Mutating an antibody Fv against TerB

The target was the tellurite resistance protein TerB: MNFTEEFYEGLANLFYAVSMADKNMTVEEKKSIVKRVEKNWSNSNKSGSEQVYETLRSLIKDKSSSEEAYENFKNYYLTHQEEFSKDVIHDLLVAAHEISNSTAGKNKSELIILAKLYKLFKLA

The starting Fv, numbered sequentially along each chain, was: VH: QVQLVQSGAEVKKPGASVKVSCKASGYTKLARLRHWVRQAPGQGLEWMGRIDPEDGETKYAPRLQDRVTMTRDTSTSTVYMELSSLRSEDTAVYYCARGRAPDVSSLAYWGQGTTVTVSS VL: DVVMTQSPLSLPVTLGQPASISCKSSQSLSEDNDAQDLNWFQQRPGQSPRRLIYEASFRSSGVPDRFSGSGSGTDFTLKISRVEAEDVGVYYCMQFFELPLTFGQGTRLEIK

Backbone model:
Amino acid sequence: MNFTEEFYEGLANLFYAVSMADKNMTVEEKKSIVKRVEKNWSNSNKSGSEQVYETLRSLIKDKSSSEEAYENFKNYYLTHQEEFSKDVIHDLLVAAHEISNSTAGKNKSELIILAKLYKLFKLA
Amino acid sequence: QVQLVQSGAEVKKPGASVKVSCKASGYTKLARLRHWVRQAPGQGLEWMGRIDPEDGETKYAPRLQDRVTMTRDTSTSTVYMELSSLRSEDTAVYYCARGRAPDVSSLAYWGQGTTVTVSS
Amino acid sequence: DVVMTQSPLSLPVTLGQPASISCKSSQSLSEDNDAQDLNWFQQRPGQSPRRLIYEASFRSSGVPDRFSGSGSGTDFTLKISRVEAEDVGVYYCMQFFELPLTFGQGTRLEIK
């Protein structure tokens, strides 16, 4: 299955929202997110990682809030639900938890974003 | 796939103007800055400016700002670059390019180029 | 304007040997020493430029792993571990830290 630029932009917004609950994202954290995307959601042309990285870069430069980024993902999901099979959703949740757990001192904002995500996918 | 398709080659006389088009195709509904870069024969790359196709905002290279105008047509996903008062040194290949994110000028995608020849 | 200086400007290389191209900027291309607003492009004869490396060290899709980028601040390097015939062309660095976007002068890589 080939994913669109918009799909990868959506993923980047979600992972930014979960990661920016700690208010900082390093180059190493961006690299880690990109590796997870390559593992789980590669296209045949392998351009998705570039899209994710550059979208994360844009969100950081704009100083986007985690809430704003989450809303961007939610809007994409609700208008493109056919792209989100059970397997995609499962892999998304695993990745979101891994990203959340990799930051020191999990906080309320991360838990709130994760809770919203489970509710969005109708799992809570 | 994203593709940037430019208009065909042009031959102009000194003092004339040229208008080159760049149409985005594929998955190009997202607003992305569209840049113009030119290359004179045997020379390096020179950035000319960029336009935001969403609101039409432009930034031009200071060297060219008096002679360059960029516009867009949102209904056709097309941007235009017009260079006026042409001189022989404006003979070049003109490229359009774009990044992957609204605020990032990374030039990930390039058009095929448009040769503009300015001769007497 | 940020001035980008490449060296060498001409780089003859024997097939299978490594190549290295330097790019220096007149000011830092990073706000926090993490993200480096420096890209590398390859232009093969008769073709449009192609992005090879973005943000100093990330390979674009479809770029062979023999290409690598490194550096930070003002000093950047593009390396080819084993030059192949298809690598002939001109290589440019470009900063996108501020406008106007500026390119290095180009490095012409040739097989000797």

All structures and outcomes described here are model predictions, not experimental results.

With VL D34G, predicted affinity climbed, and this variant became the reference. In CDR-L1, Asp34 had only grazed target Val27, and the glycine made no lasting contact. Nearby, however, VL Glu31 gained a salt bridge to target Arg57 and VL Asn33 a hydrogen bond to the backbone of target Met25, so glycine may have let the loop settle more favorably.

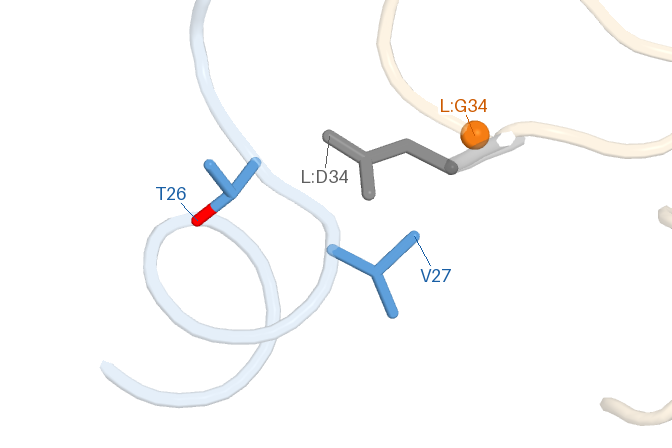
VL D34G is shown by target Thr26 and Val27, with the old side chain gray, the new residue orange and the target blue. Each close-up shows one of several predicted models, with close polar atoms joined by dashes; only those that persist from model to model count as bonds in the text.

VH D52N seemed to leave modelled affinity about intact, and the reference stood. Neither residue at this CDR-H2 position engaged the target steadily, which probably explains why the charge mattered little.

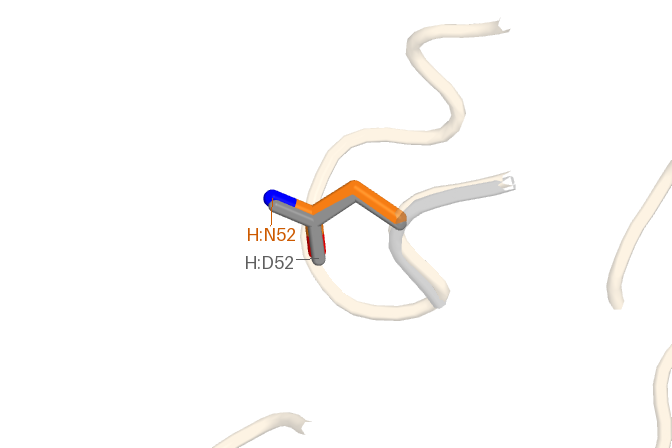
VH D52N is shown with the old binder overlaid on the new pose and no target residue within range.

VH D103E + VL E31P + VL S60T was predicted to weaken binding greatly, and the complex could not be placed reliably. Proline removed the VL Glu31 carboxylate that had paired with target Arg57, VH Glu103 kept a negative charge where one had faced target Asp62, and threonine replaced the VL serine hydrogen-bonded to target Glu50. Any of these could have contributed.

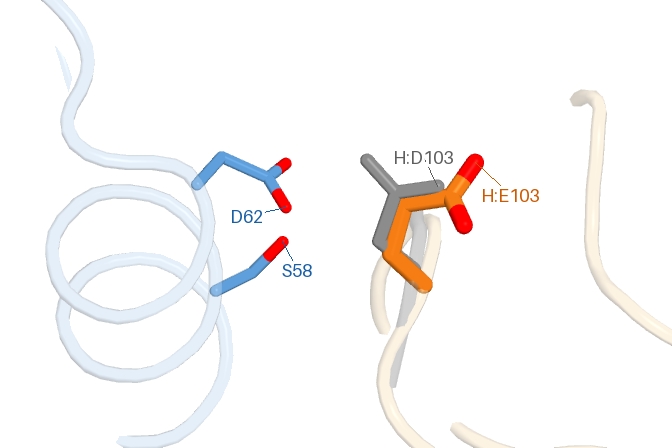
VH D103E is shown with target Ser58 and Asp62.

VL E55F made the Fv hold the target far less tightly in the prediction. In CDR-L2, Glu55 had formed salt bridges with target Lys30 and Arg57, while packing against and hydrogen-bonding to target Tyr53. No trustworthy pose emerged, but phenylalanine can supply neither the charge nor the hydrogen bond, suggesting that this basic patch needs a polar partner.

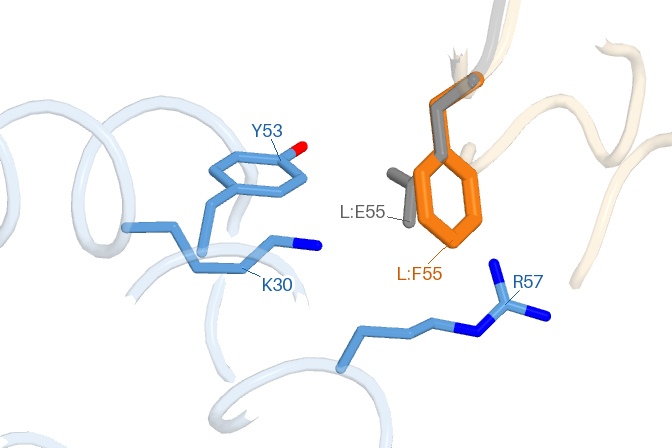
VL E55F is overlaid on the earlier pose, with target Lys30, Tyr53 and Arg57.

For VH A101L + VH P102T + VL Y54H, the computed effect on binding was strongly unfavorable. The CDR-H3 residues had only brushed the target around Ser58, whereas framework VL Tyr54 had packed against target Glu50 and Tyr53. An altered loop shape or lost packing was plausible, but there was no dependable structure to check.

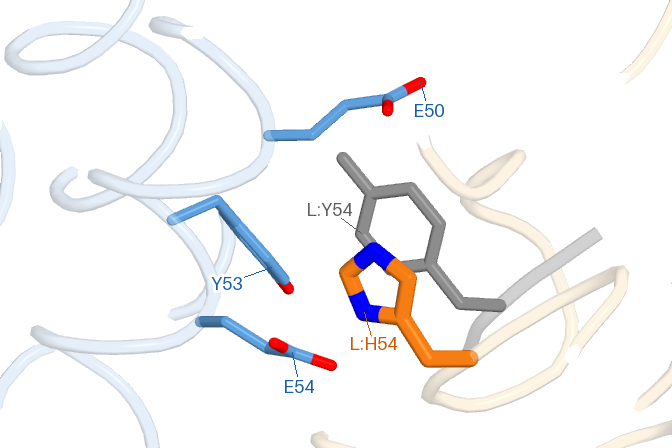
VL Y54H is shown with target Glu50, Tyr53 and Glu54.

With VL N33K + Y54F + S60N, predicted affinity fell sharply, and the binding orientation became uncertain. VL Asn33 had hydrogen-bonded to the backbone of target Met25, and a lysine there may have been repelled by target Lys30. The other mutations removed the VL Tyr54 hydroxyl and replaced the serine bonded to target Glu50, so the cause remained unresolved.

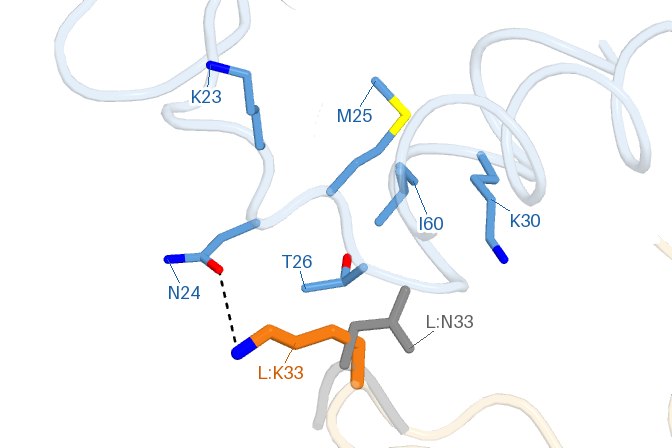
VL N33K is shown with target residues including Met25, Lys30 and Ile60.

VH R32G + A101V + P102L appeared to diminish modelled affinity severely. Glycine could not keep the salt bridge from CDR-H1 Arg32 to target Glu9, and the bulkier CDR-H3 residues may have crowded a helix their predecessors had only skimmed. Without a credible pose, both explanations remained conjecture.

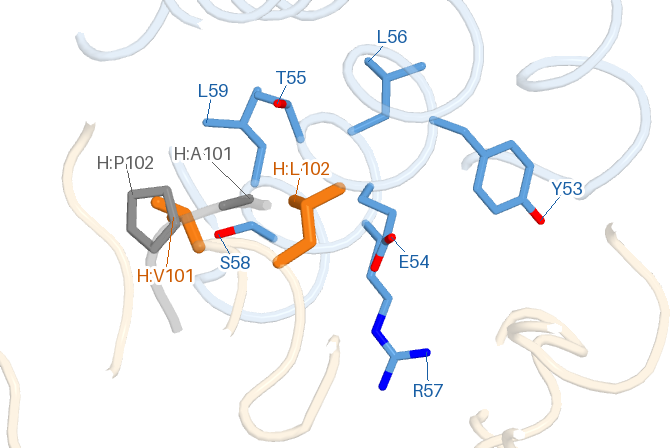
VH A101V + P102L is overlaid on the earlier pose, beside target Tyr53 through Leu59.

VH L30T was predicted to leave binding essentially unchanged and was not kept. In the reference, this CDR-H1 leucine had no persistent contact, and threonine only just reached target Glu6 and Glu9. VL Glu31 gained a salt bridge to target Lys61 without evident benefit.

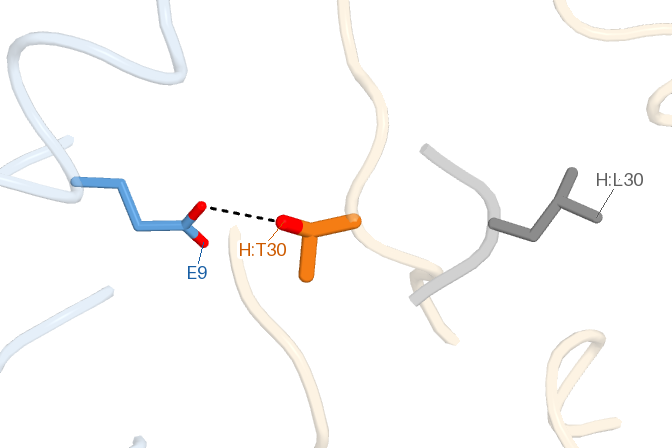
VH L30T is shown near target Glu9, with the old binder overlaid on the new pose.

VH D103S + VL N33D + VL A35G made the modelled Fv grip more tightly and gave the new reference. VH Asp103 had sat close to the like charge of target Asp62; serine instead hydrogen-bonded to it and made backbone hydrogen bonds with target Ser58 and Lys61. VL Asp33 traded the bond to target Met25 for salt bridges with Lys30 and Arg57 and packing on Ile60, while VL position 35 stayed peripheral. VL Glu31 switched from target Arg57 to Lys61, VL Glu55 lost target Lys30, and VL Ser60 lost its bond to target Glu50. Better charge matching probably outweighed those losses, though no mutation was tested alone.

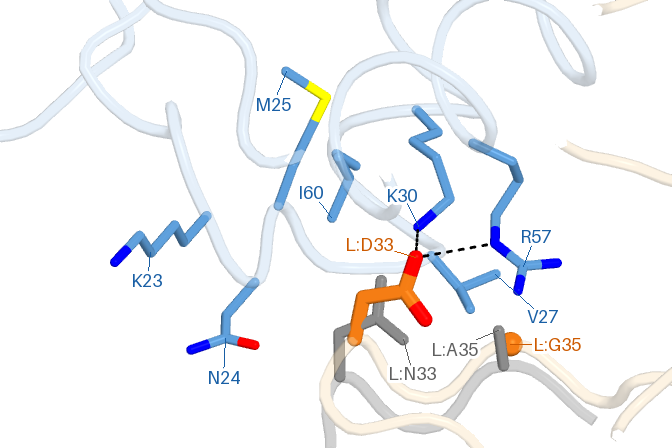
VL N33D + A35G is shown with target residues including Lys30, Arg57 and Ile60.

The predicted effect of VH R98W + VH R100H + VL Y54D was highly unfavorable, with no reliable placement on the target. VH Arg98 had paired with target Glu5, and VH Arg100 with target Glu5, Glu50 and Glu54. Removing these positive charges while putting an aspartate where VL Tyr54 had lain against target Glu50 and Glu54 probably turned attraction into repulsion.

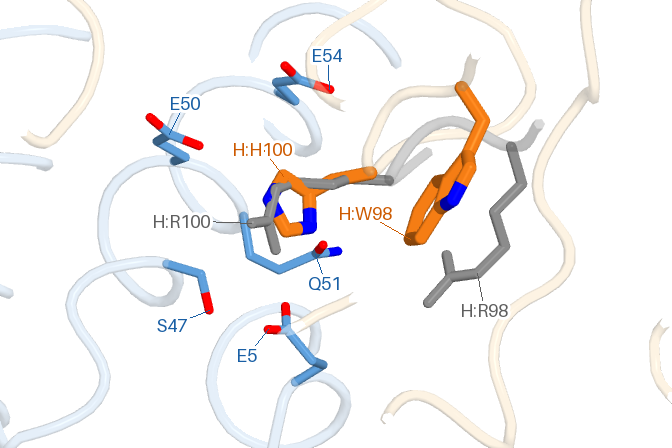
VH R98W + R100H is shown with target Glu5, Ser47, Glu50, Gln51 and Glu54.

With VH L30T + VL S30L + VL E98Q, computed affinity rose, and the variant became the reference. VH Thr30 again grazed target Glu6 and Glu9, and neither VL position held the target steadily before or after. VL Asp33 added a backbone hydrogen bond to target Lys30, but the mutated residues' own contacts did not explain the gain, and VH L30T alone had been neutral.

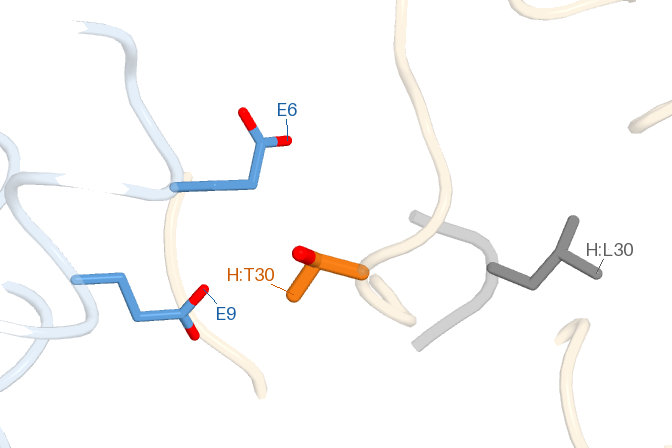
VH L30T is shown near target Glu6 and Glu9, with the old binder overlaid on the new pose.

VH P102W + VH V104I + VL D33N seemed to cut predicted affinity drastically. VL Asn33 lost the aspartate's salt bridges to target Lys30 and Arg57, and VH Ile104 lost the valine's packing on target Arg57 and Ser58. VH Trp102 offered only glancing contacts in return. The salt bridges from VH Arg100 to target Glu54 and VL Glu31 to target Lys61 also disappeared, suggesting a widespread disturbance.

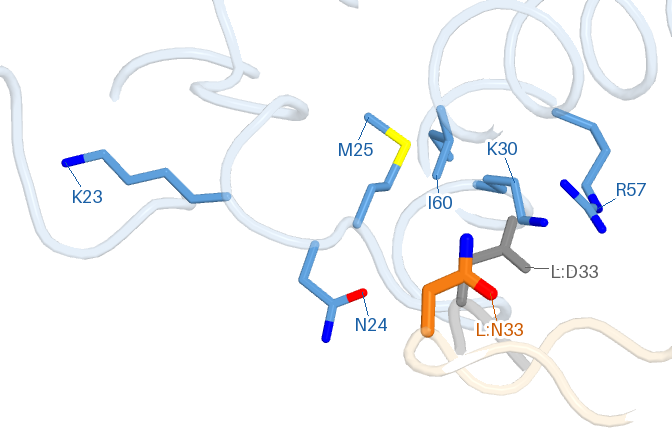
VL D33N is shown with target residues including Met25, Lys30, Arg57 and Ile60.

VH R32H was predicted to weaken binding. The arginine's salt bridge to target Glu9 gave way to a faint contact, and CDR-H3 lost interactions with target Glu54, Ser58 and Lys61. VH Tyr27 picked up target Glu5 and Glu9, but apparently could not make up for arginine's reach and charge.

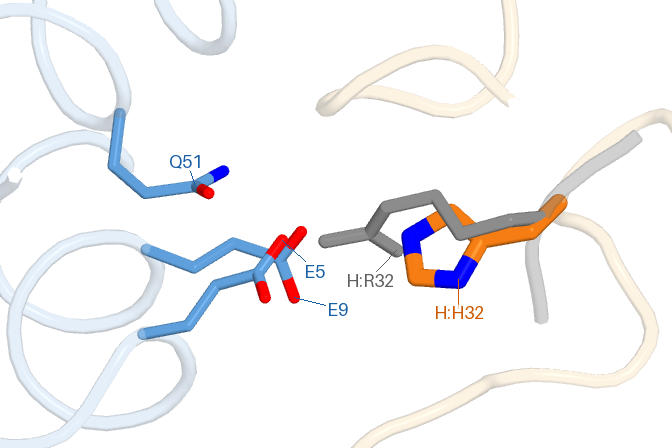
VH R32H is shown with target Glu5, Glu9 and Gln51.

VH V104L left the Fv holding on much as before in the model, so valine stayed. Valine had packed against target Arg57 and Ser58, and leucine packed against target Glu54 and Arg57. Gains and losses elsewhere, mostly at VH Arg100 and Ser103, seemed to balance.

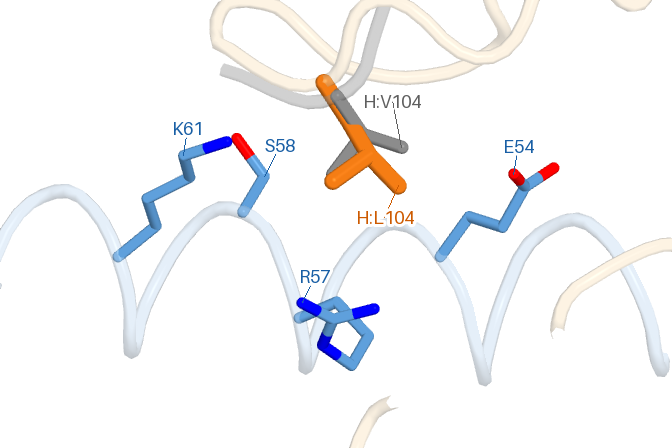
VH V104L is shown with target Glu54, Arg57, Ser58 and Lys61.

For VH R100Y + VH P102S + VL S61Y, the computed effect on binding was unfavorable. VH Tyr100 packed broadly and made hydrogen bonds, but lacked the arginine's salt bridges to target Glu50 and Glu54. VH Ser102 remained marginal, VL Tyr61 exchanged a hydrogen bond to the target Asn45 backbone for packing on Lys46, and VL Asp37 lost its bridge to target Lys61. The extra packing apparently did not repay the lost charge pairs.

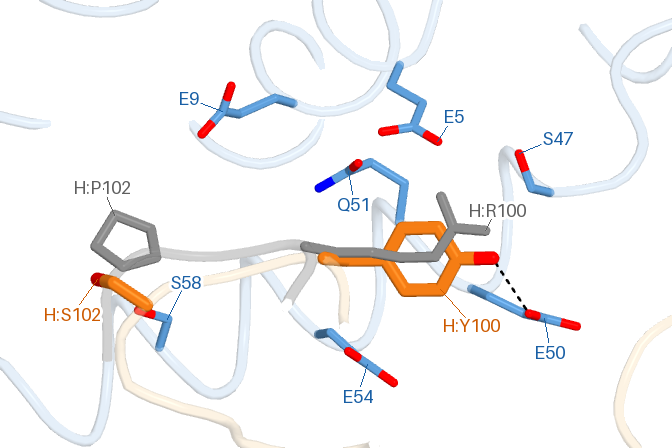
VH R100Y + P102S is shown with target residues including Glu50, Gln51, Glu54 and Ser58.

With VH E54N, predicted affinity was roughly preserved, and the reference stayed. Neither side chain at this CDR-H2 position made sustained contact with TerB, so there was probably little to gain or lose.

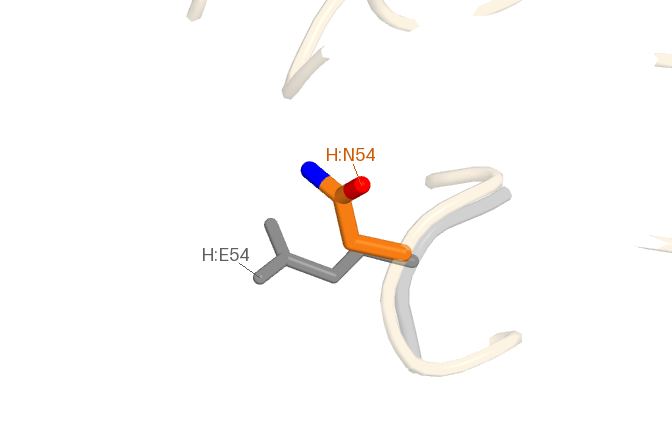
VH E54N is shown with no target residue near enough to draw.

The best design carried VH L30T + D103S and VL S30L + N33D + D34G + A35G + E98Q. It was predicted to bind far better than the starting Fv, with a confidently modelled interface.

Its sequence was: VH: QVQLVQSGAEVKKPGASVKVSCKASGYTKTARLRHWVRQAPGQGLEWMGRIDPEDGETKYAPRLQDRVTMTRDTSTSTVYMELSSLRSEDTAVYYCARGRAPSVSSLAYWGQGTTVTVSS VL: DVVMTQSPLSLPVTLGQPASISCKSSQSLLEDDGGQDLNWFQQRPGQSPRRLIYEASFRSSGVPDRFSGSGSGTDFTLKISRVEAEDVGVYYCMQFFQLPLTFGQGTRLEIK

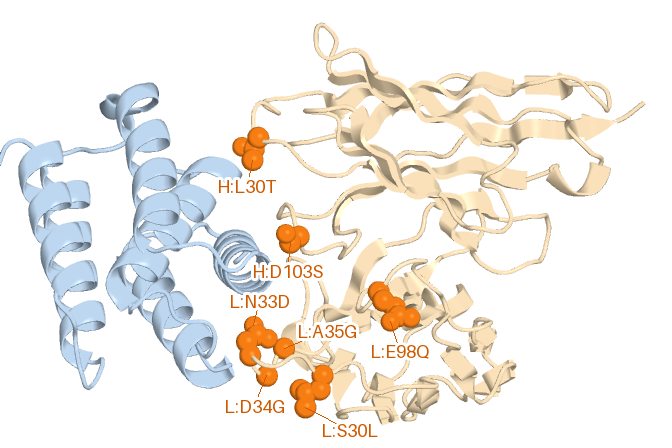
The final complex is shown with TerB pale blue, the Fv pale orange and the side chains that differ from the start as orange spheres.

Overall, the predictions favored a binder that matched TerB's charges patch by patch. Target Glu5, Glu9, Glu50 and Glu54 were met by arginines at VH 32, 98 and 100 and VL 51, while target Lys30, Arg57 and Lys61 were met by carboxylates at VL 31, 33, 37 and 55. Single mutations supported this pattern at VH Arg32 and VL Glu55; elsewhere it rested on contacts or combined mutations. The favored design also had a small neutral hydrogen-bonding residue at VH 103 beside target Asp62, valine at VH 104 (leucine did about as well), aromatic packing from VL Tyr54 and Phe58, and glycine at VL 34. The predictions argued against removing the paired charges, facing a target charge with its like, or trading salt bridges for aromatic bulk. Every variant that replaced VH Pro102 or VL Tyr54 also fared worse, though always in the company of other mutations.